Side-chain replacements in a minibinder against a Nisaea Hpt domain

The target is an Hpt domain-containing protein from Nisaea, possibly just one domain of it. Its binding site is a mostly helical surface of nonpolar side chains interspersed with charged ones.

Target sequence: MSPAVLRRLEAVVNESRERFVVDLAGRLRTLRAAVQELIDGNMEQRDLLSLVFDESLQIKGMGGTIGYNVLSLIATTLNDFVTGRTKIGRIQFEILQLHIDAMYVVIADRITDNGGILEDQVLSGLRTAVRKFG

The starting design is a 72-residue minibinder: SLKEYFEEVERGDPRSEEAQARFILLHAFLKILSHALERGGAAAAAYLESRGVSLEEFDEIERRSDERARAL

Predicted structure:
């Protein structure tokens, strides 16, 4: 494969990844707005939990493919946390908010660190929360 | 807010499994914020600002959370 063709392929892949990142950031802003709608009394818990389930499932499938392993990890545990729920208490809501906020920071600040320390710390925390409250 | 949530978690019984689980999740989030801030992350900075947490306050919260995490 010629160097010029390789450079062009890399550019196409990078442009596609950036479009995904922008789209995911927008999705997560929408999720954060939905959380605020619930707080304001303008949304039902069932509808928020359904939205979170659908979006976390999409992010779970996409994150690792585009090189955002920490994002995919957070989405996986959030999806597991909300699976089958139509109602949550205050502590579960705090856990949900933290997951959404964490995903937003990861994607908006383009945190792609697959180097282990951050990923290990995040994985340990998320597994513990799901085990205790899931 | 994040500051109020951290203080509530910090006041929890450190021997309780529930309090430990809440703390470990919070600690994971603080590490994400710290990592993003080290990279000049605008979203992490805006998040702290929107929650009324200065960088000095965040550094202290992170320091205390790291000490507690080590003790677990």
């Amino acid at each position: 494969m010629s160097p010029a063709v390789l450079r062009r392929l890399e550019a196409v892949v990078n442009e596609s990844r950036e479009r995904f990142v922008v789209d995911l950031a927008g999705r997560l802003r929408t999720l954060r707005a939905a959380v605020q709608e619930l707080i304001d009394g303008n949304m039902e818990q069932r509808d928020l939990l359904s939205l979170v389930f659908d979006e976390s499932l999409q992010i779970k499938g996409m994150g690792g493919t585009i090189g955002y392993n920490v994002l995919s990890l957070i989405a996986t545990t959030l999806n597991d946390f909300v699976t089958g729920r139509t109602k949550i208490g205050r502590i579960q809501f705090e856990i949900l908010q933290l997951h959404i906020d964490a995903m937003y920071v990861v994607i908006a600040d383009r945190i792609t660190d697959n180097g282990g320390i951050l990923e290990d710390q995040v994985l340990s925390g998320l597994r513990t929360a799901v085990r205790k409250f899931g | 807010s994040l500051k109020e949530y951290f203080e509530e978690v910090e006041r929890g019984d450190p021997r309780s499994e529930e309090a430990q689980a809440r703390f470990i999740l919070l600690h994971a989030f603080l590490k994400i914020l710290s990592h993003a801030l080290e990279r000049g992350g605008a979203a992490a900075a805006a998040y702290l600002e929107s929650r009324g947490v200065s960088l000095e306050e965040f550094d202290e919260i992170e320091r205390r959370s790291d000490e507690r995490a080590r003790a677990l």

All structures and binding changes here come from computation, not laboratory measurement. Each mutant is made from, and compared with, the best design so far, called the reference.

What is the expected affinity change for the A21T and A36K mutant? A large decrease. In the reference, binder Ala21 lies against target Lys132 and Phe133, and binder Ala36 against target Asp109 and Ile111. The mutant cannot be placed reliably on the target. Crowding at either helix 2 position is possible, but the replacements cannot be judged separately.

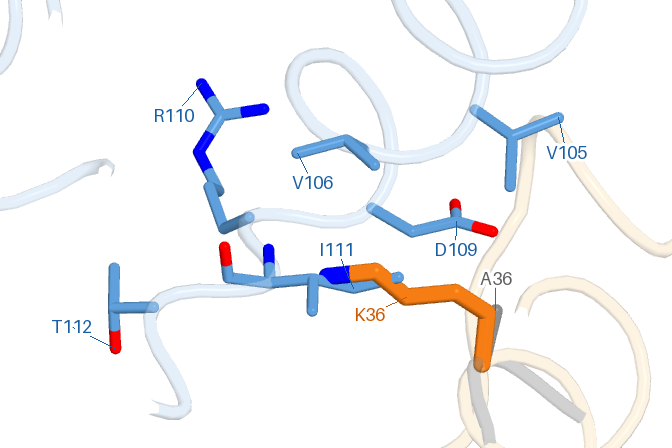
A36K is laid onto the earlier pose near target Asp109 and Ile111, with the old side chain gray, the new one orange and target residues blue. Here and below, any dashes link polar atoms that lie close in one sampled model; the text goes by what most predictions agree on, which may be fewer bonds.

Are Y5W and L25V tolerated without loss of affinity? Yes, and predicted affinity even improves greatly. In binder helix 1, Trp5 keeps the tyrosine's contact with target Glu94, adds a hydrogen bond to it and reaches target Leu98. In helix 2, binder Val25 stays on target Leu98 but trades Ile95 and Ala129 for His99 and Leu126. The shorter side chain may let the helix settle better, though either replacement could be responsible. This mutant becomes the reference.

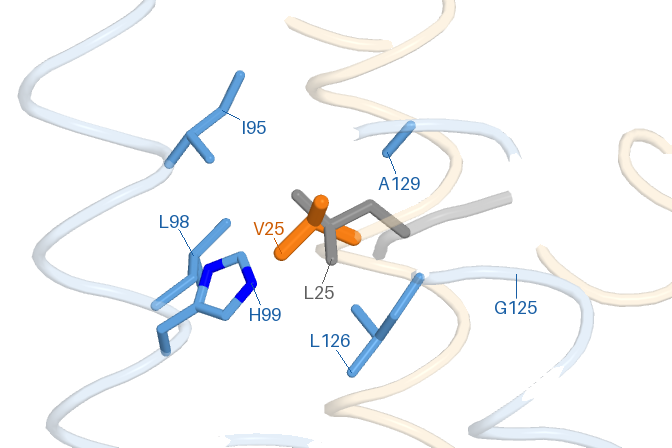
L25V is shown among target Ile95, Leu98, His99, Leu126 and Ala129.

Is Q20W with A44W an upgrade? No, a severe predicted downgrade, with no dependable binding arrangement. In the reference, binder Gln20 hydrogen-bonds to target Lys132, and the backbone of binder Ala44, in helix 3, to target Asp109. Either bulky tryptophan might disrupt these polar contacts.

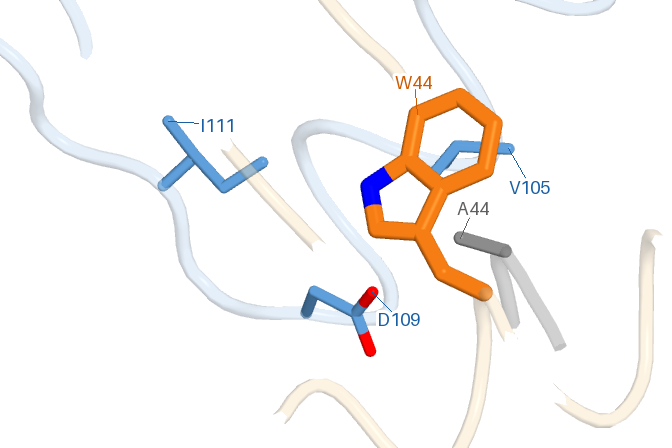
A44W is shown near target Val105, Asp109 and Ile111.

What would you expect if F29K were applied to the binder? Expect much weaker binding. Binder Phe29, midway along helix 2, covers target Leu98, Asp101 and Ala102. Lysine forms a salt bridge with Asp101 but loses Ala102, which suggests that a charge pair cannot make up for the ring's nonpolar packing.

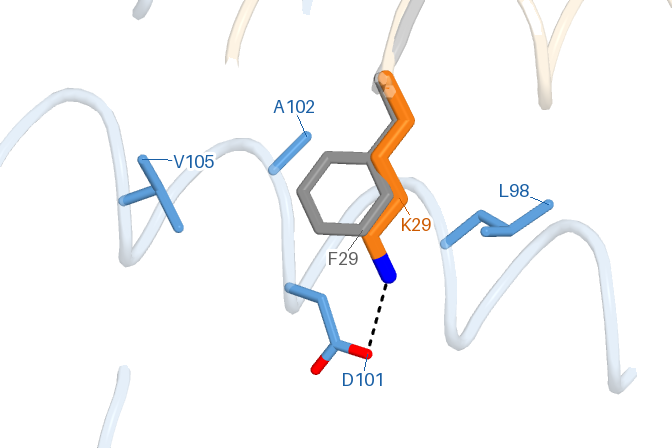
F29K is shown with target Leu98, Asp101, Ala102 and Val105.

Is the A28V mutant worth synthesizing for tighter binding? Likely yes, as predicted binding improves. Binder Ala28 touches only target Leu126, whereas valine also reaches Val122 and Gly125. Glycine leaves a hollow on a helix surface, and the added methyl groups plausibly fill it. A28V joins the reference.

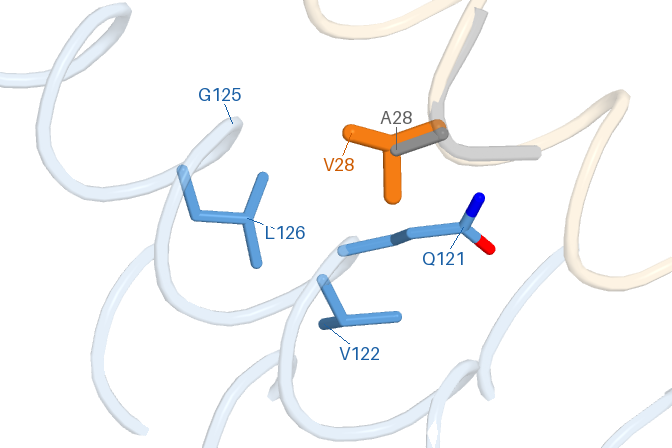
A28V is shown facing target Gln121, Val122, Gly125 and Leu126.

What is the expected affinity change for H35F? None to speak of, so the reference stands. Late in binder helix 2, either ring rests on target Ile111, Asp113 and Leu118, suggesting that histidine's polar nitrogens contribute little.

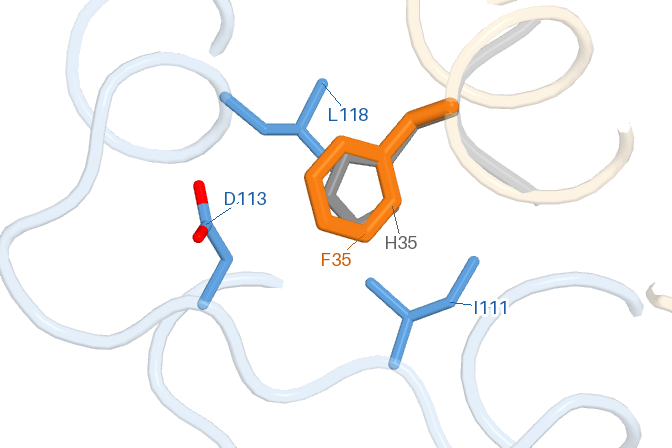
H35F is shown beside target Ile111, Asp113 and Leu118.

Are K3R and G12D tolerated without loss of affinity? Yes, with predicted affinity about unchanged. Binder position 3, in helix 1, and position 12, in a loop, make no lasting contact with the target before or after. Neither replacement is kept.

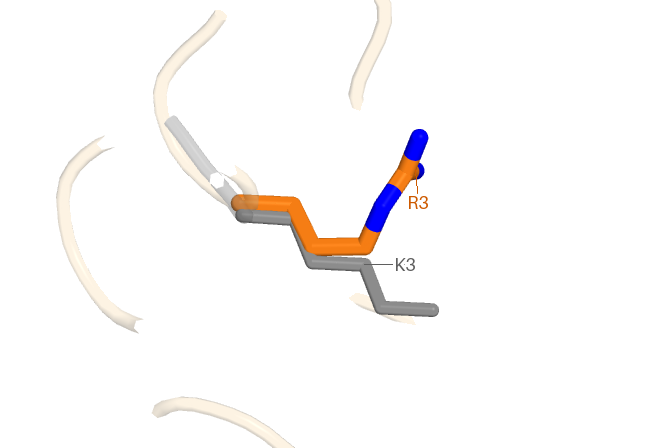
K3R is shown with no target residue near enough to draw.

Is Q20N an upgrade? No, more of a predicted sidegrade, and it is set aside. The shorter binder Asn20 still touches target Lys132 but loses glutamine's hydrogen bond. That bond may matter little, or a new salt bridge from binder Glu17 to the same lysine may compensate.

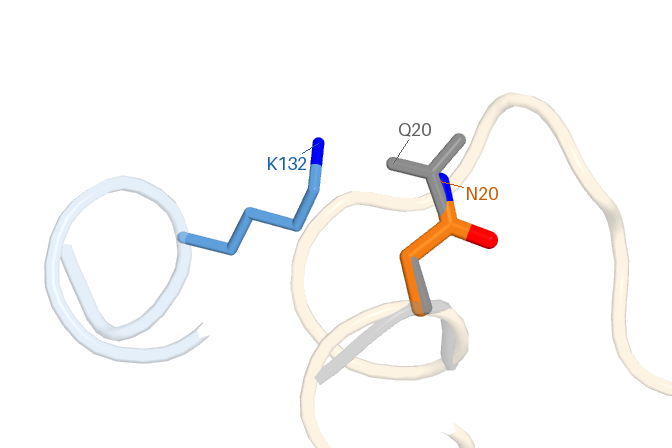
Q20N is shown next to target Lys132.

What would you expect from E18Q together with V28F? Expect weaker binding. Binder Gln18 keeps the glutamate's contact with target Ile91 and adds Phe133. Binder Phe28 stays on target Gly125 but gives up Val122 and Leu126 for Gln121, which binder Lys31 no longer touches. The ring may be too large for valine's hollow, although this pair does not isolate it.

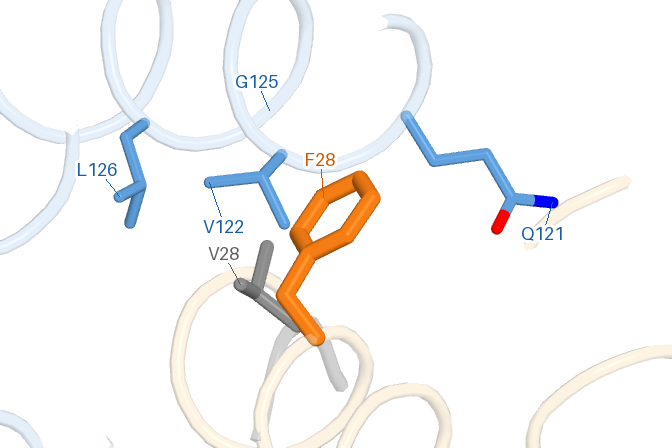
V28F is shown with target Gln121, Val122, Gly125 and Leu126.

Is the L2F and Y47F mutant worth synthesizing for tighter binding? Likely yes, since it is predicted to bind better. Binder position 2 has no persistent target contact either way, and binder position 47, in helix 3, rests on target Asp101 with or without its hydroxyl. Binder Ile32 gains target Val105, but the contacts do not clearly explain the improvement. Both replacements enter the reference.

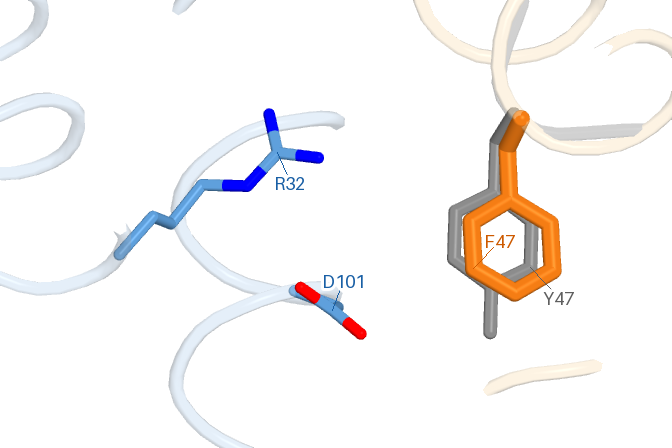
Y47F is shown near target Arg32 and Asp101.

What is the expected affinity change for R22D? A large decrease. Binder Arg22, in helix 2, touches target Ile91 and forms a salt bridge with Glu94, despite the nearby target Arg90. Aspartate touches only target Ile95, and binder Trp5 loses its hydrogen bond as well. The likely cause is that an acid now stands where target Glu94 had a positive partner.

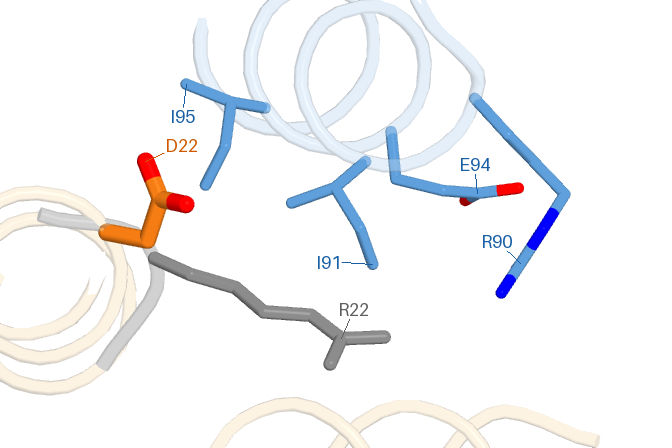
R22D is shown with target Arg90, Ile91, Glu94 and Ile95.

Are E18P and L26M tolerated without loss of affinity? Yes, modelled affinity holds about steady, though neither is retained. Binder position 18 moves from target Ile91 to Phe133, while binder Met26 meets target Leu98 as leucine does. Proline is probably acceptable because it sits near the start of helix 2, where it disturbs backbone hydrogen bonding least.

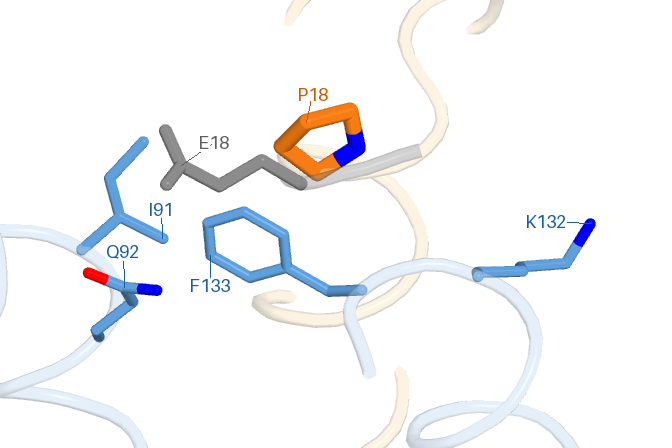
E18P is shown near target Ile91, Gln92, Lys132 and Phe133.

Is I32L an upgrade? No, it is computed to be a sidegrade, so binder Ile32 stays. Leucine keeps target Val105 and Val106 and exchanges Leu118 and Val122 for Ala102 and Ile111. This nonpolar patch seems to accept either shape.

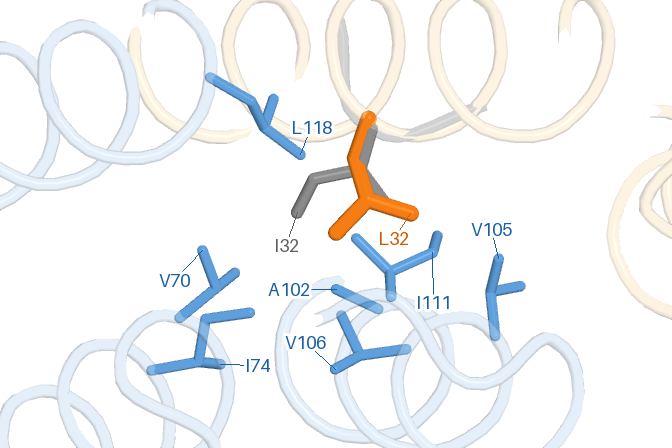
I32L is shown among target Ala102, Val105, Val106, Ile111 and Leu118.

What would you expect if W5Y were applied to the binder? Expect roughly unchanged binding. Binder Tyr5 hydrogen-bonds to target Glu94 as tryptophan does, but misses Leu98. Since restoring the original residue costs so little, L25V may account for much of the earlier joint gain. The reference keeps Trp5.

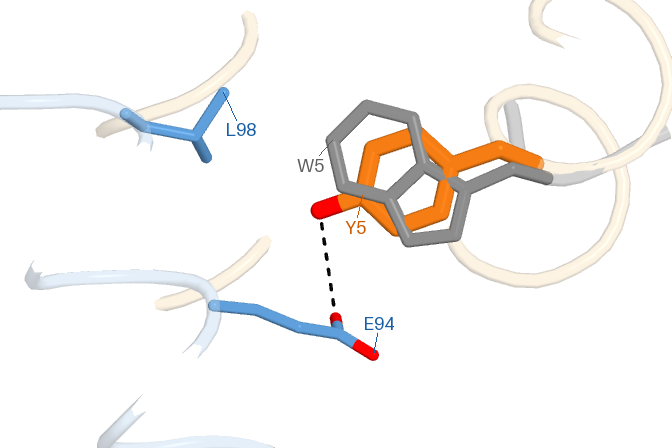
W5Y is shown beside target Glu94 and Leu98.

Is the W5F and A43V mutant worth synthesizing for tighter binding? Probably not, as predicted binding looks unchanged. Binder Phe5 still touches target Glu94 and Leu98, without the hydrogen bond. Binder Val43 keeps the backbone bond to target Asp109 and adds packing against it, Tyr104, Val105 and Ala108. The effects may both be small or may cancel, and neither replacement is adopted.

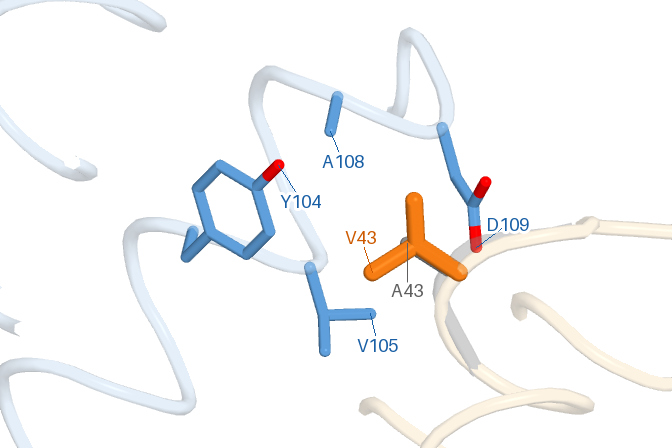
A43V is shown with target Tyr104, Val105, Ala108 and Asp109.

What is the expected affinity change for E17W with F29I? A large decrease. Binder Trp17 keeps the contact with target Lys132 and adds Phe133. Binder Ile29 holds target Leu98 and Ala102 but loses Asp101, while binder Leu26 and Ile32 lose target Leu98 and Val105, respectively. Given F29K, the missing ring is the likelier cause, though E17W may contribute.

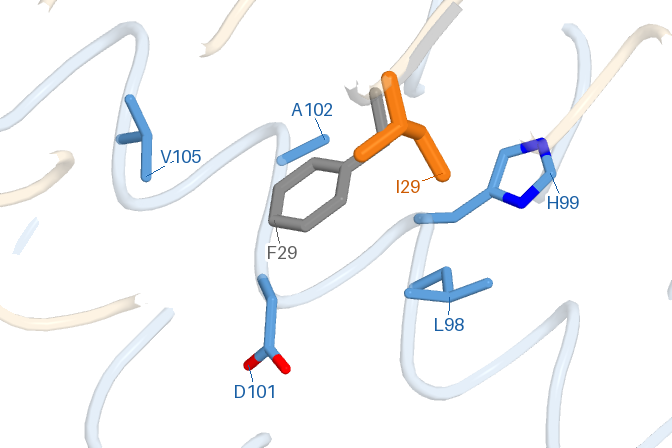
F29I is shown facing target Leu98, Asp101, Ala102 and Val105.

Are E8M and E18M tolerated without loss of affinity? Yes, with computed affinity much the same. In helix 1, binder Met8 only grazes target Glu94, shedding both the glutamate's salt bridge to target Arg90 and its likely repulsion from Glu94. Binder Met18 extends from target Ile91 to Gln92, Ile95 and Phe133. Wider contact brings no net benefit, and the reference stands.

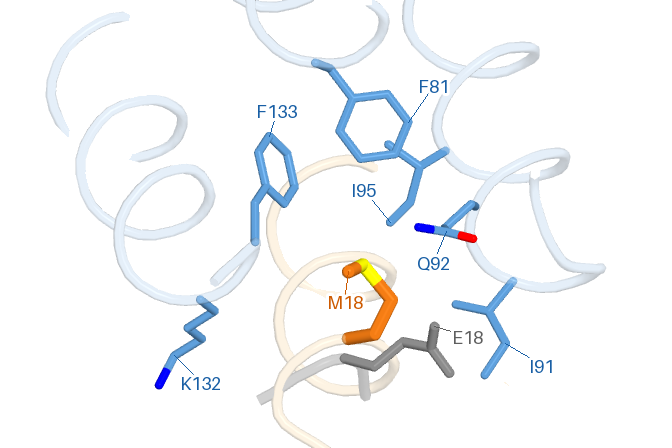
E18M is shown among target Ile91, Gln92, Ile95 and Phe133.

Is E17D with A21V an upgrade? No, the prediction is a sidegrade, and neither is kept. Either acid at binder position 17 touches target Lys132. Binder Val21 retains target Lys132 and Phe133 and adds Ile95 and Ala129. Room for valine hints that A36K drives the earlier loss with A21T, although threonine's polarity could also matter.

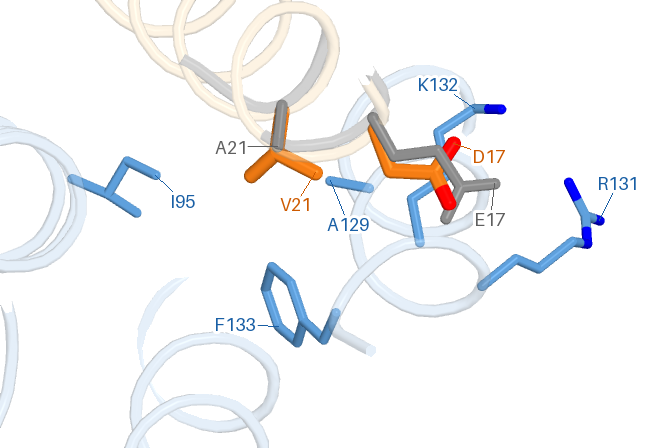
A21V and E17D are shown near target Ile95, Ala129, Lys132 and Phe133.

The best design carries L2F, Y5W, L25V, A28V and Y47F. Its interface is modelled with confidence, and it is predicted to bind far better than the start.

Final sequence: SFKEWFEEVERGDPRSEEAQARFIVLHVFLKILSHALERGGAAAAAFLESRGVSLEEFDEIERRSDERARAL

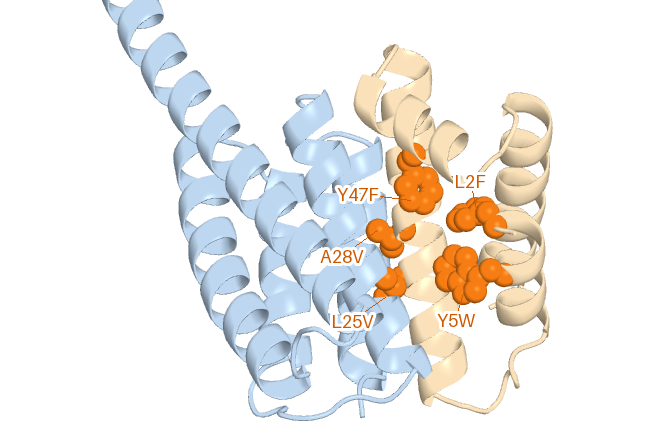
The final complex shows the target in pale blue and the binder in pale orange, with side chains that differ from the start as orange spheres.

The predictions favor a binder whose helix 2 lays closely fitted nonpolar side chains across target Leu98, Ala102, Val105, Val122 and Leu126. On the binder, that means phenylalanine at 29, valine at 28 and probably at 25, and isoleucine or leucine at 32. Around this core, they favor binder Arg22 opposite target Glu94, and the best design keeps backbone hydrogen bonds from binder Ala42, Ala43 and Ala44 to target Asp109. Binder Phe2 and Phe47 are supported only as a pair. Binder positions 5 and 35 accept different aromatic rings, and position 18 appears permissive.

The predictions argue against an acid at binder position 22 and against losing the ring at 29. Less certainly, because each comes with another replacement, they also disfavor phenylalanine at 28, lysine at 36 and tryptophan at 20 or 44.